Engineer: The surface this nanobody covers is mostly helical, with some loop and strand alongside, on a LysR family transcriptional regulator from Bacillota, possibly just one domain of it.

The target sequence is: MELNQLEYFRTLAQIQHFTQAAKELHITQPALSLSIAKLEDELGVSLFERQGRKVCLNRYGEIFLKRIETALIEIEKGKQELLEELNPV

The starting nanobody is: EVQLVESGGGLVQAGGSLRLSCAASGSTSTIIAERWYRQAPGKQRELVASILMDGSISYVDSVKGRFTISRDNAENTLYLQMNSLKPEDTAVYYCWDLRYEDDSIEYWGQGTQVTVSS

The predicted pose of the binder on its target:
Amino acid sequence: MELNQLEYFRTLAQIQHFTQAAKELHITQPALSLSIAKLEDELGVSLFERQGRKVCLNRYGEIFLKRIETALIEIEKGKQELLEELNPV
Amino acid sequence: EVQLVESGGGLVQAGGSLRLSCAASGSTSTIIAERWYRQAPGKQRELVASILMDGSISYVDSVKGRFTISRDNAENTLYLQMNSLKPEDTAVYYCWDLRYEDDSIEYWGQGTQVTVSS
Repeated sequence: MELNQLEYFRTLAQIQHFTQAAKELHITQPALSLSIAKLEDELGVSLFERQGRKVCLNRYGEIFLKRIETALIEIEKGKQELLEELNPV
Repeated sequence: EVQLVESGGGLVQAGGSLRLSCAASGSTSTIIAERWYRQAPGKQRELVASILMDGSISYVDSVKGRFTISRDNAENTLYLQMNSLKPEDTAVYYCWDLRYEDDSIEYWGQGTQVTVSS
């Protein structure tokens, strides 16, 4: 499980369109789709439901996103604490 | 438009084997992912096996070592070899693929029944 897969998952959940999410992430749409499929395979469940171009979280996706948002925030907090240590007042 | 057609289901005794096929027609679009799912009566559809475009293969724990997913590119066909079948493997089996056309689009087969008797 890679940090980029989790960030891609969160961005796709927010934007709800593969092409638009891939553009925001500066990657190709097939690369985004592959990354999501790998994450789903590791978890053993699908995280999204598709209707044409629109993509929505399913119940498993909702459960996972709650935890992933918290985890990504904690990682960012850790980075900010290191930056503050390097630039003390 | 892509059509997926499963075949190879049937009735088999426990310990037996079946080979499921999923023939795809109607497009040459790039396949990002291919999977087999199954749904037993009264249960949710569950992931069984997956092949990704980078060649990664995965299985749910309950079928590891017994089932083998494979693909024949020349025949545009996905397979599931099911060995050492158990009554718990009884379900409707569906093939699924994810294709890149203008966007990522998923396609489902109609399903094929697998019944394993004790």

Analyst: Every structure and binding effect here is computed, not measured. Numbering is sequential along each chain, with no antibody scheme. Each design is built on and compared with the best so far, the reference.

Engineer: Say we put R35H and D103S into the binder. Gain, loss, or no real change in binding?

Analyst: A large predicted loss. In the reference, R35 in CDR1 forms salt bridges with target E40 and D41 and hydrogen-bonds to the backbone of target A37, while D103 in CDR3 hydrogen-bonds to target Q29. The variant has no reliable pose. Histidine, shorter and mostly neutral, probably cannot replace arginine's bridges, though either change could contribute.

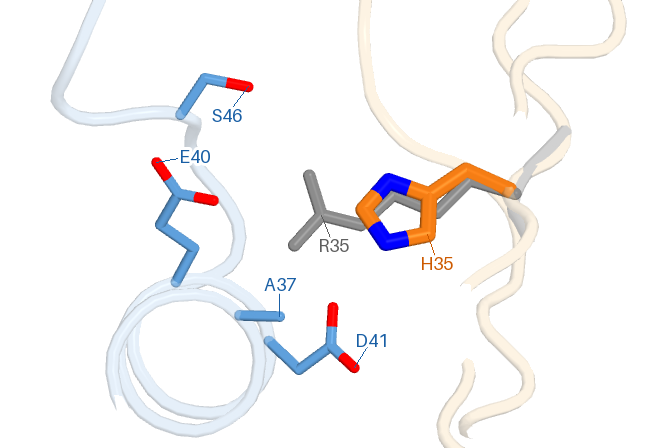
R35H laid onto the earlier pose near target A37, E40 and D41, with the old side chain gray, the new one orange and target residues blue. Throughout, dashed lines are the polar contacts of just the one model drawn; the text goes by what most predictions agree on, which may be fewer bonds.

Engineer: Explain what I32V with D103R does to binding.

Analyst: The pair impairs predicted binding. The smaller V32 still rests against target S33 and L34. Position 103, however, trades its hydrogen bond to target Q29 for a positive charge near target R53, so repulsion is a plausible cause.

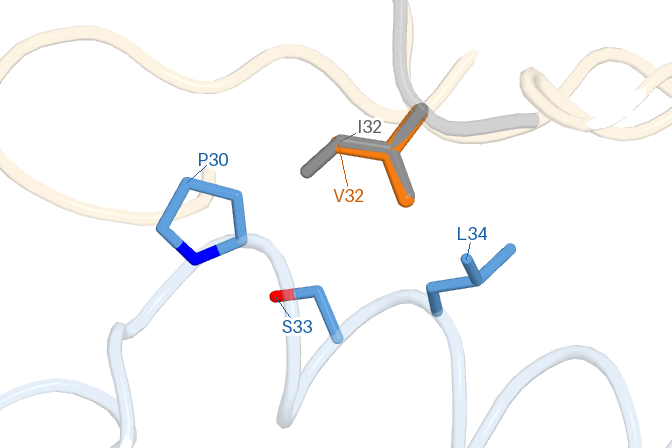
I32V beside target P30, S33 and L34.

Engineer: Should the Y100F variant bind worse than the reference?

Analyst: No, it is predicted to bind about the same. Both rings lie against target Q29 and P30, suggesting that the tyrosine hydroxyl adds little.

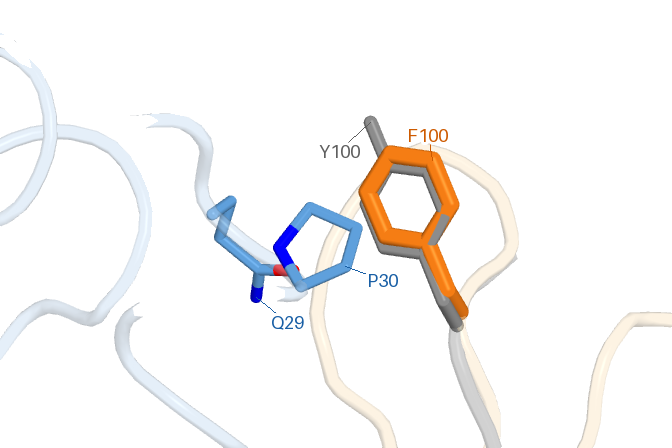
Y100F beside target Q29 and P30.

Engineer: Is it correct to say that Y100T outperforms the reference?

Analyst: No, predicted performance is on par. Threonine keeps the contact with target P30 but loses Q29, while binder D103 gains a hydrogen bond to the backbone of target T19. An aromatic ring appears dispensable here.

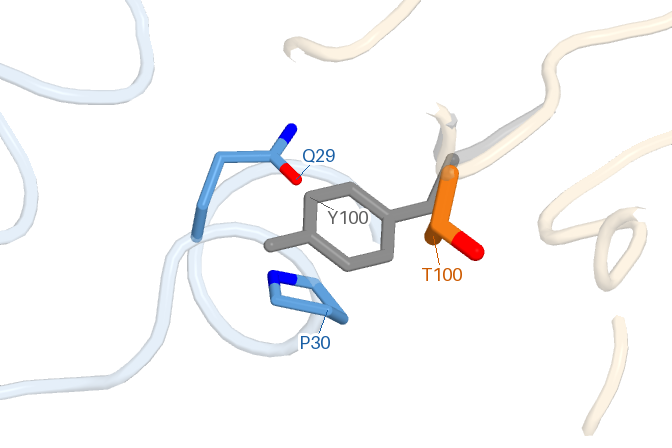
Y100T beside target Q29 and P30.

Engineer: Should I expect S58Y with Y100L to boost binding?

Analyst: No, expect no change. In CDR2, Y58 leans on target D41, which serine only grazes, and L100 keeps target P30 but loses Q29. Binder D54 also reaches target L34, and binder D102 and D103 hydrogen-bond to target T19. These extra contacts bring no net benefit, so the starting design remains the reference.

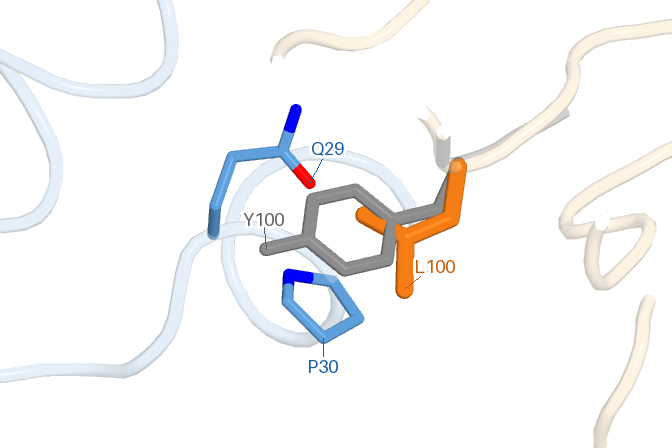
Y100L beside target Q29 and P30.

Engineer: Say we make S104T. Gain, loss, or no real change?

Analyst: No real change is predicted. Threonine retains a hydroxyl and serine's hydrogen bonds to target Q29 and S33. It gives up packing against target F18 and gains a backbone hydrogen bond to target R50, perhaps an even trade.

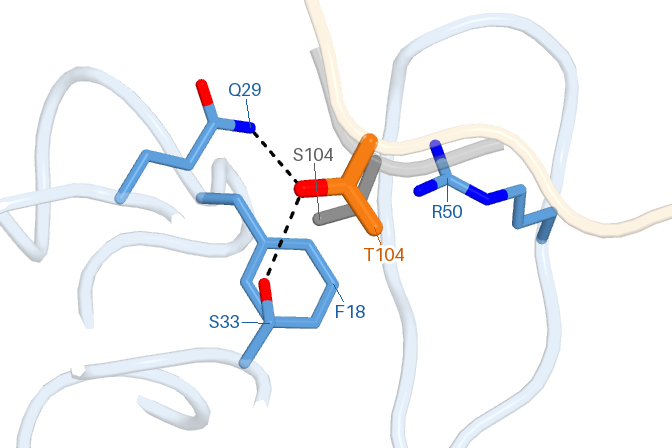
S104T among target F18, Q29, S33 and R50.

Engineer: Explain what L52W with S104A does.

Analyst: It severely impairs predicted binding. L52 in CDR2 nestles against target L34, A37 and K38, where tryptophan may be too bulky. Alanine removes the hydroxyl that S104 offers target Q29 and S33. The variant cannot be placed with confidence, so both explanations are inferences.

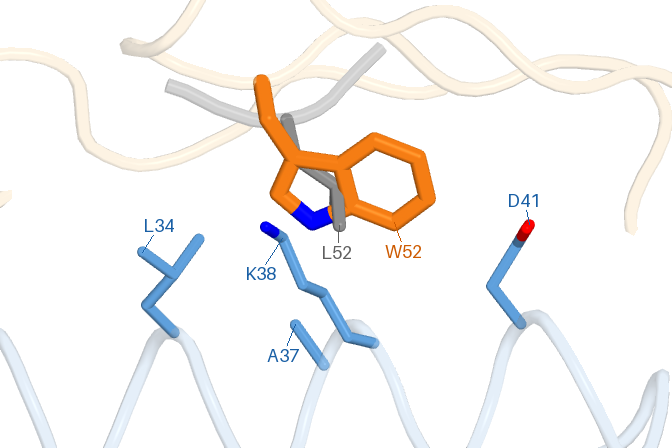
L52W among target L34, A37, K38 and D41.

Engineer: Should a design with S56M and S58N bind worse than the reference?

Analyst: Yes, it is predicted to be worse. S56 brushes target K38, whereas M56 finds no lasting partner. N58 makes fuller contact with target D41 than serine does, but binder L52 loses target A37. Disturbing that neighboring contact may be the cost.

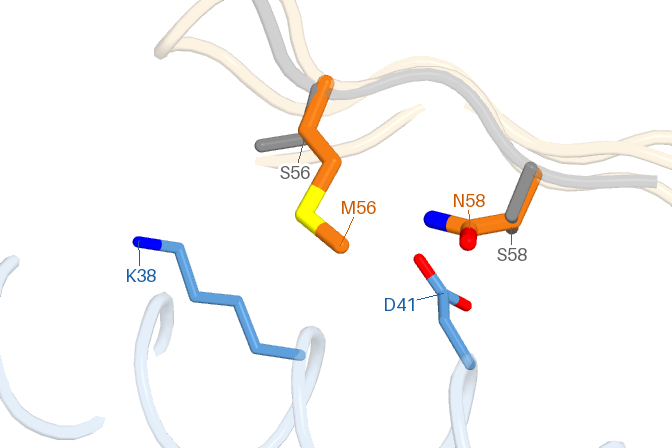
S58N and S56M near target K38 and D41.

Engineer: Is it correct that S58M with E106D outperforms the reference?

Analyst: Correct, it does in the predictions, and both changes carry forward. M58 lies against target D41, which serine scarcely reaches, and the shorter D106 preserves the packing and salt bridge with target R50. Framework L47 also gains contact with target V45. Added packing may explain the gain, but neither change is tested alone.

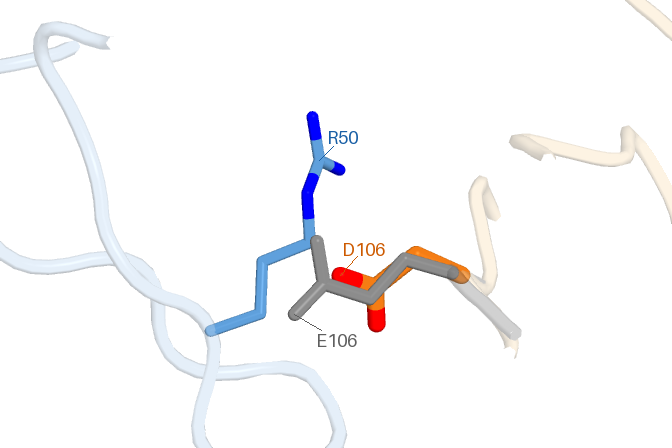
E106D beside target R50.

Engineer: Should I expect Y100F to boost binding on this new reference?

Analyst: No, expect no change. Phenylalanine again reproduces tyrosine's contacts with target Q29 and P30, and the reference keeps Y100.

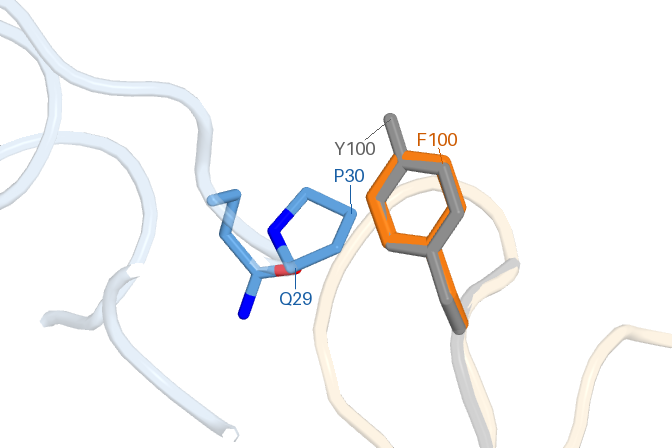
Y100F with target Q29 and P30.

Engineer: Say we introduce L98Q in CDR3. Gain, loss, or no real change?

Analyst: No real change is predicted. Leucine rests on target R50, while glutamine only skims target F18, S33 and R50. Binder D103 gains hydrogen bonds to target T19 and R50, which may compensate. The change is not kept.

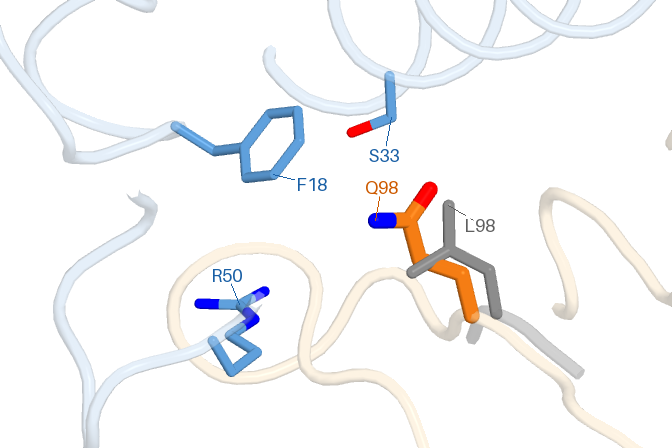
L98Q near target F18, S33 and R50.

Engineer: Explain what I32Y with A33L does.

Analyst: It impairs modelled binding. In the reference, I32 sits against target S33 and L34, and binder A33 just reaches target A37. Neither larger replacement holds a steady contact, and the pose shifts. Binder M53 loses target L34, and binder Y100 loses target Q29 and P30, although binder R35 and D103 gain packing on target A37 and R53, respectively. This part of CDR1 seems short of room.

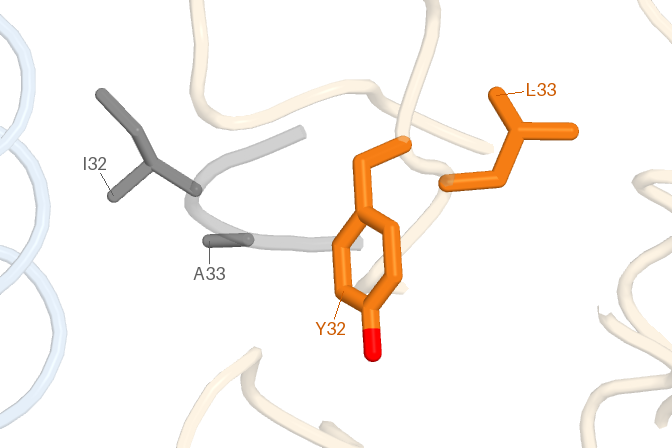
I32Y and A33L, with the old binder laid onto the new pose.

Engineer: Should D102N with D103P bind worse than the reference?

Analyst: No, the prediction is about the same. Position 102 stays marginal, brushing target Q29 instead of T19 and R53. P103 exchanges hydrogen bonds to target T19 and Q29 for packing against target Q29, P30 and S33 and a backbone hydrogen bond to R50. Binder I32 swaps target S33 for P30, while binder Y100 loses target Q29 and binder S104 loses target F18. The rearrangements apparently cancel.

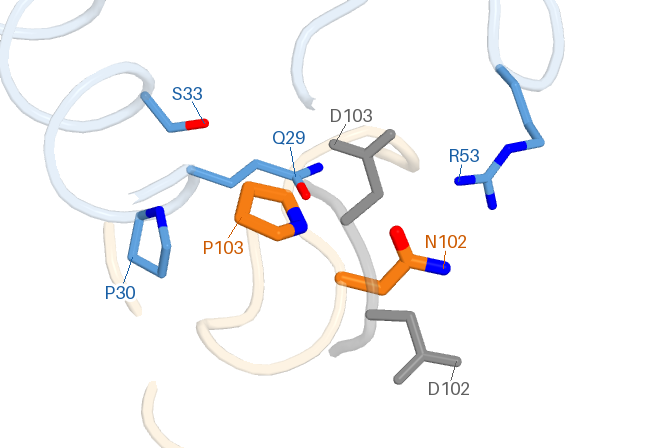
D103P and D102N near target Q29, P30, S33 and R53, with the old binder laid onto the new pose.

Engineer: Is it correct that M53E with S104T outperforms the reference?

Analyst: No, computed performance is on par. E53 in CDR2 touches target L34 as methionine does, presumably through its carbon chain. T104 keeps serine's contacts with target F18, Q29 and S33 and adds a backbone hydrogen bond to Q29. Binder D103 gains a salt bridge with target R53, while framework Q44 loses its hydrogen bond to target Y60.

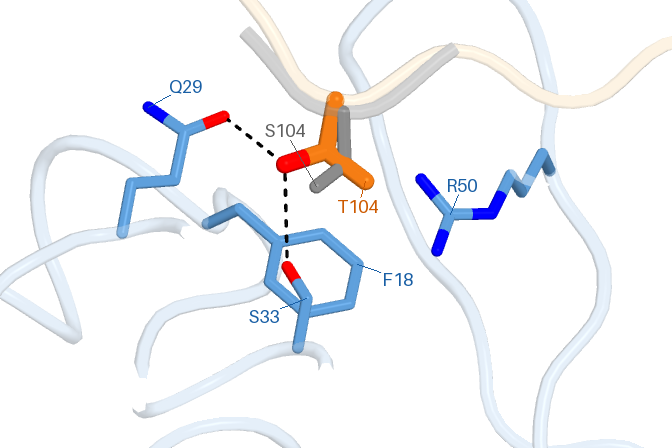
S104T with target F18, Q29, S33 and R50.

Engineer: Should I expect S104I to boost binding?

Analyst: Yes, a boost is predicted, and this becomes the reference. Isoleucine gives up serine's hydrogen bonds to target Q29 and S33 but packs against both, keeps target F18, and adds a backbone hydrogen bond to target R50. Binder I32 gains target P30, and binder D103 forms a salt bridge with target R53. Since threonine makes no difference, this site seems to reward a larger, nonpolar side chain.

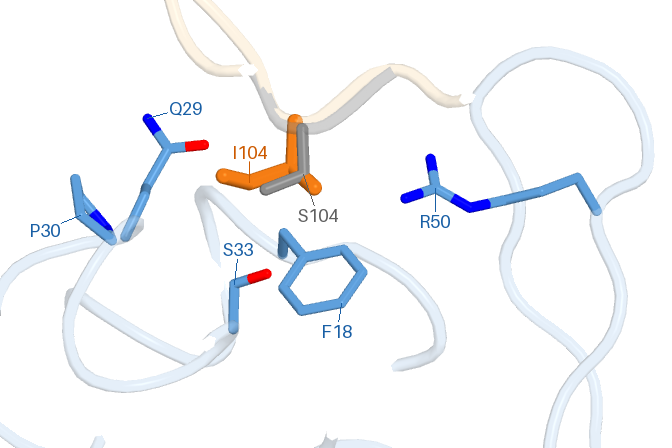
S104I among target F18, Q29, S33 and R50.

Engineer: Say we now combine L98Q and Y100F. Gain, loss, or no real change?

Analyst: A predicted gain, and both are kept. In the reference, L98 only grazes target S33 and R50, whereas Q98 hydrogen-bonds to S33. F100 retains target Q29 and P30, and binder D106 recovers its packing and salt bridge with target R50. Each change is neutral alone on an earlier reference. Perhaps I104 frees target S33 to pair with glutamine, but these designs do not separate that from an effect of combining the two.

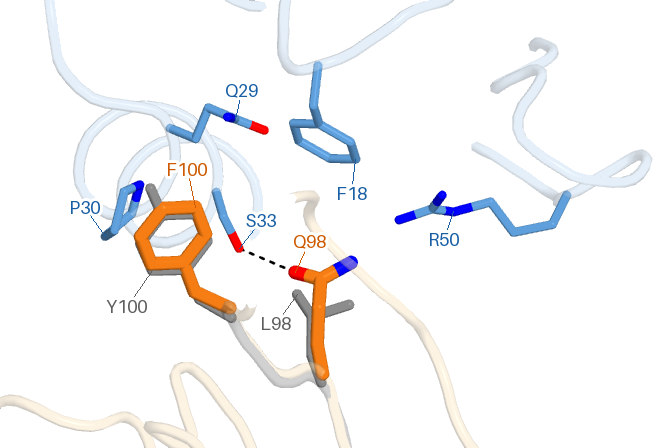
Y100F and L98Q near target Q29, P30, S33 and R50.

Engineer: Explain what R35N with M58Y does.

Analyst: It sharply impairs predicted binding, leaving no dependable pose. Short, neutral asparagine cannot reproduce R35's salt bridges with target E40 and D41. M58 rests on target D41, but so does tyrosine in an earlier design that fares no worse than its reference. Losing arginine is therefore the likelier cause.

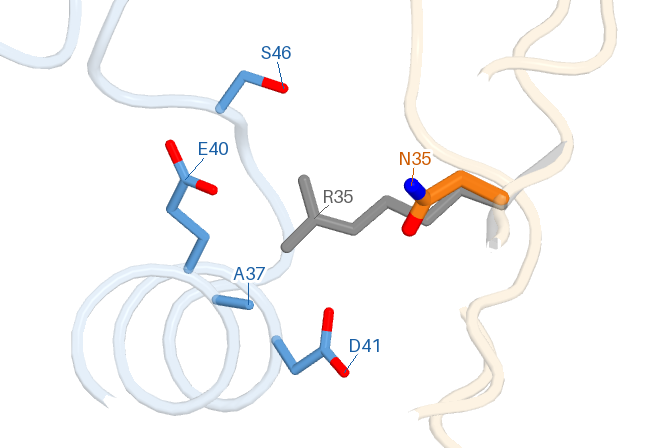
R35N laid onto the earlier pose near target A37, E40 and D41.

Engineer: Which design comes out best overall?

Analyst: The one carrying S58M, L98Q, Y100F, S104I and E106D. It is predicted to bind far better than the start, with a confidently modelled interface.

Its sequence is: EVQLVESGGGLVQAGGSLRLSCAASGSTSTIIAERWYRQAPGKQRELVASILMDGSIMYVDSVKGRFTISRDNAENTLYLQMNSLKPEDTAVYYCWDQRFEDDIIDYWGQGTQVTVSS

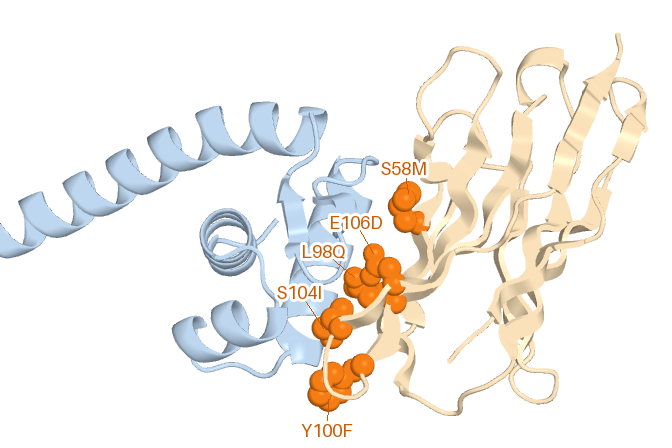
The final complex, with the target pale blue, the binder pale orange and side chains that differ from the start as orange spheres.

Engineer: What does this target want from a binder?

Analyst: The predictions favor complementary charges: binder R35 against target E40 and D41, binder D54 against target K38, and an acid at 106 against target R50. They also favor medium-sized nonpolar side chains, with I32 and L52 along the target helix from P30 to D41, M58 on target D41, and framework L47 on target G44 and V45. The clearest single gain is I104, against target F18, Q29 and S33. Binder Y37, S50 and Q98 supply hydrogen bonds to target S46, D41 and S33, respectively, while binder positions 53 and 100 tolerate substitution.

The warnings all come from paired changes, so they are less certain. The predictions argue against replacing R35, adding bulk at 32, 33 or 52, combining M56 with N58, and putting a positive charge at 103 beside target R53.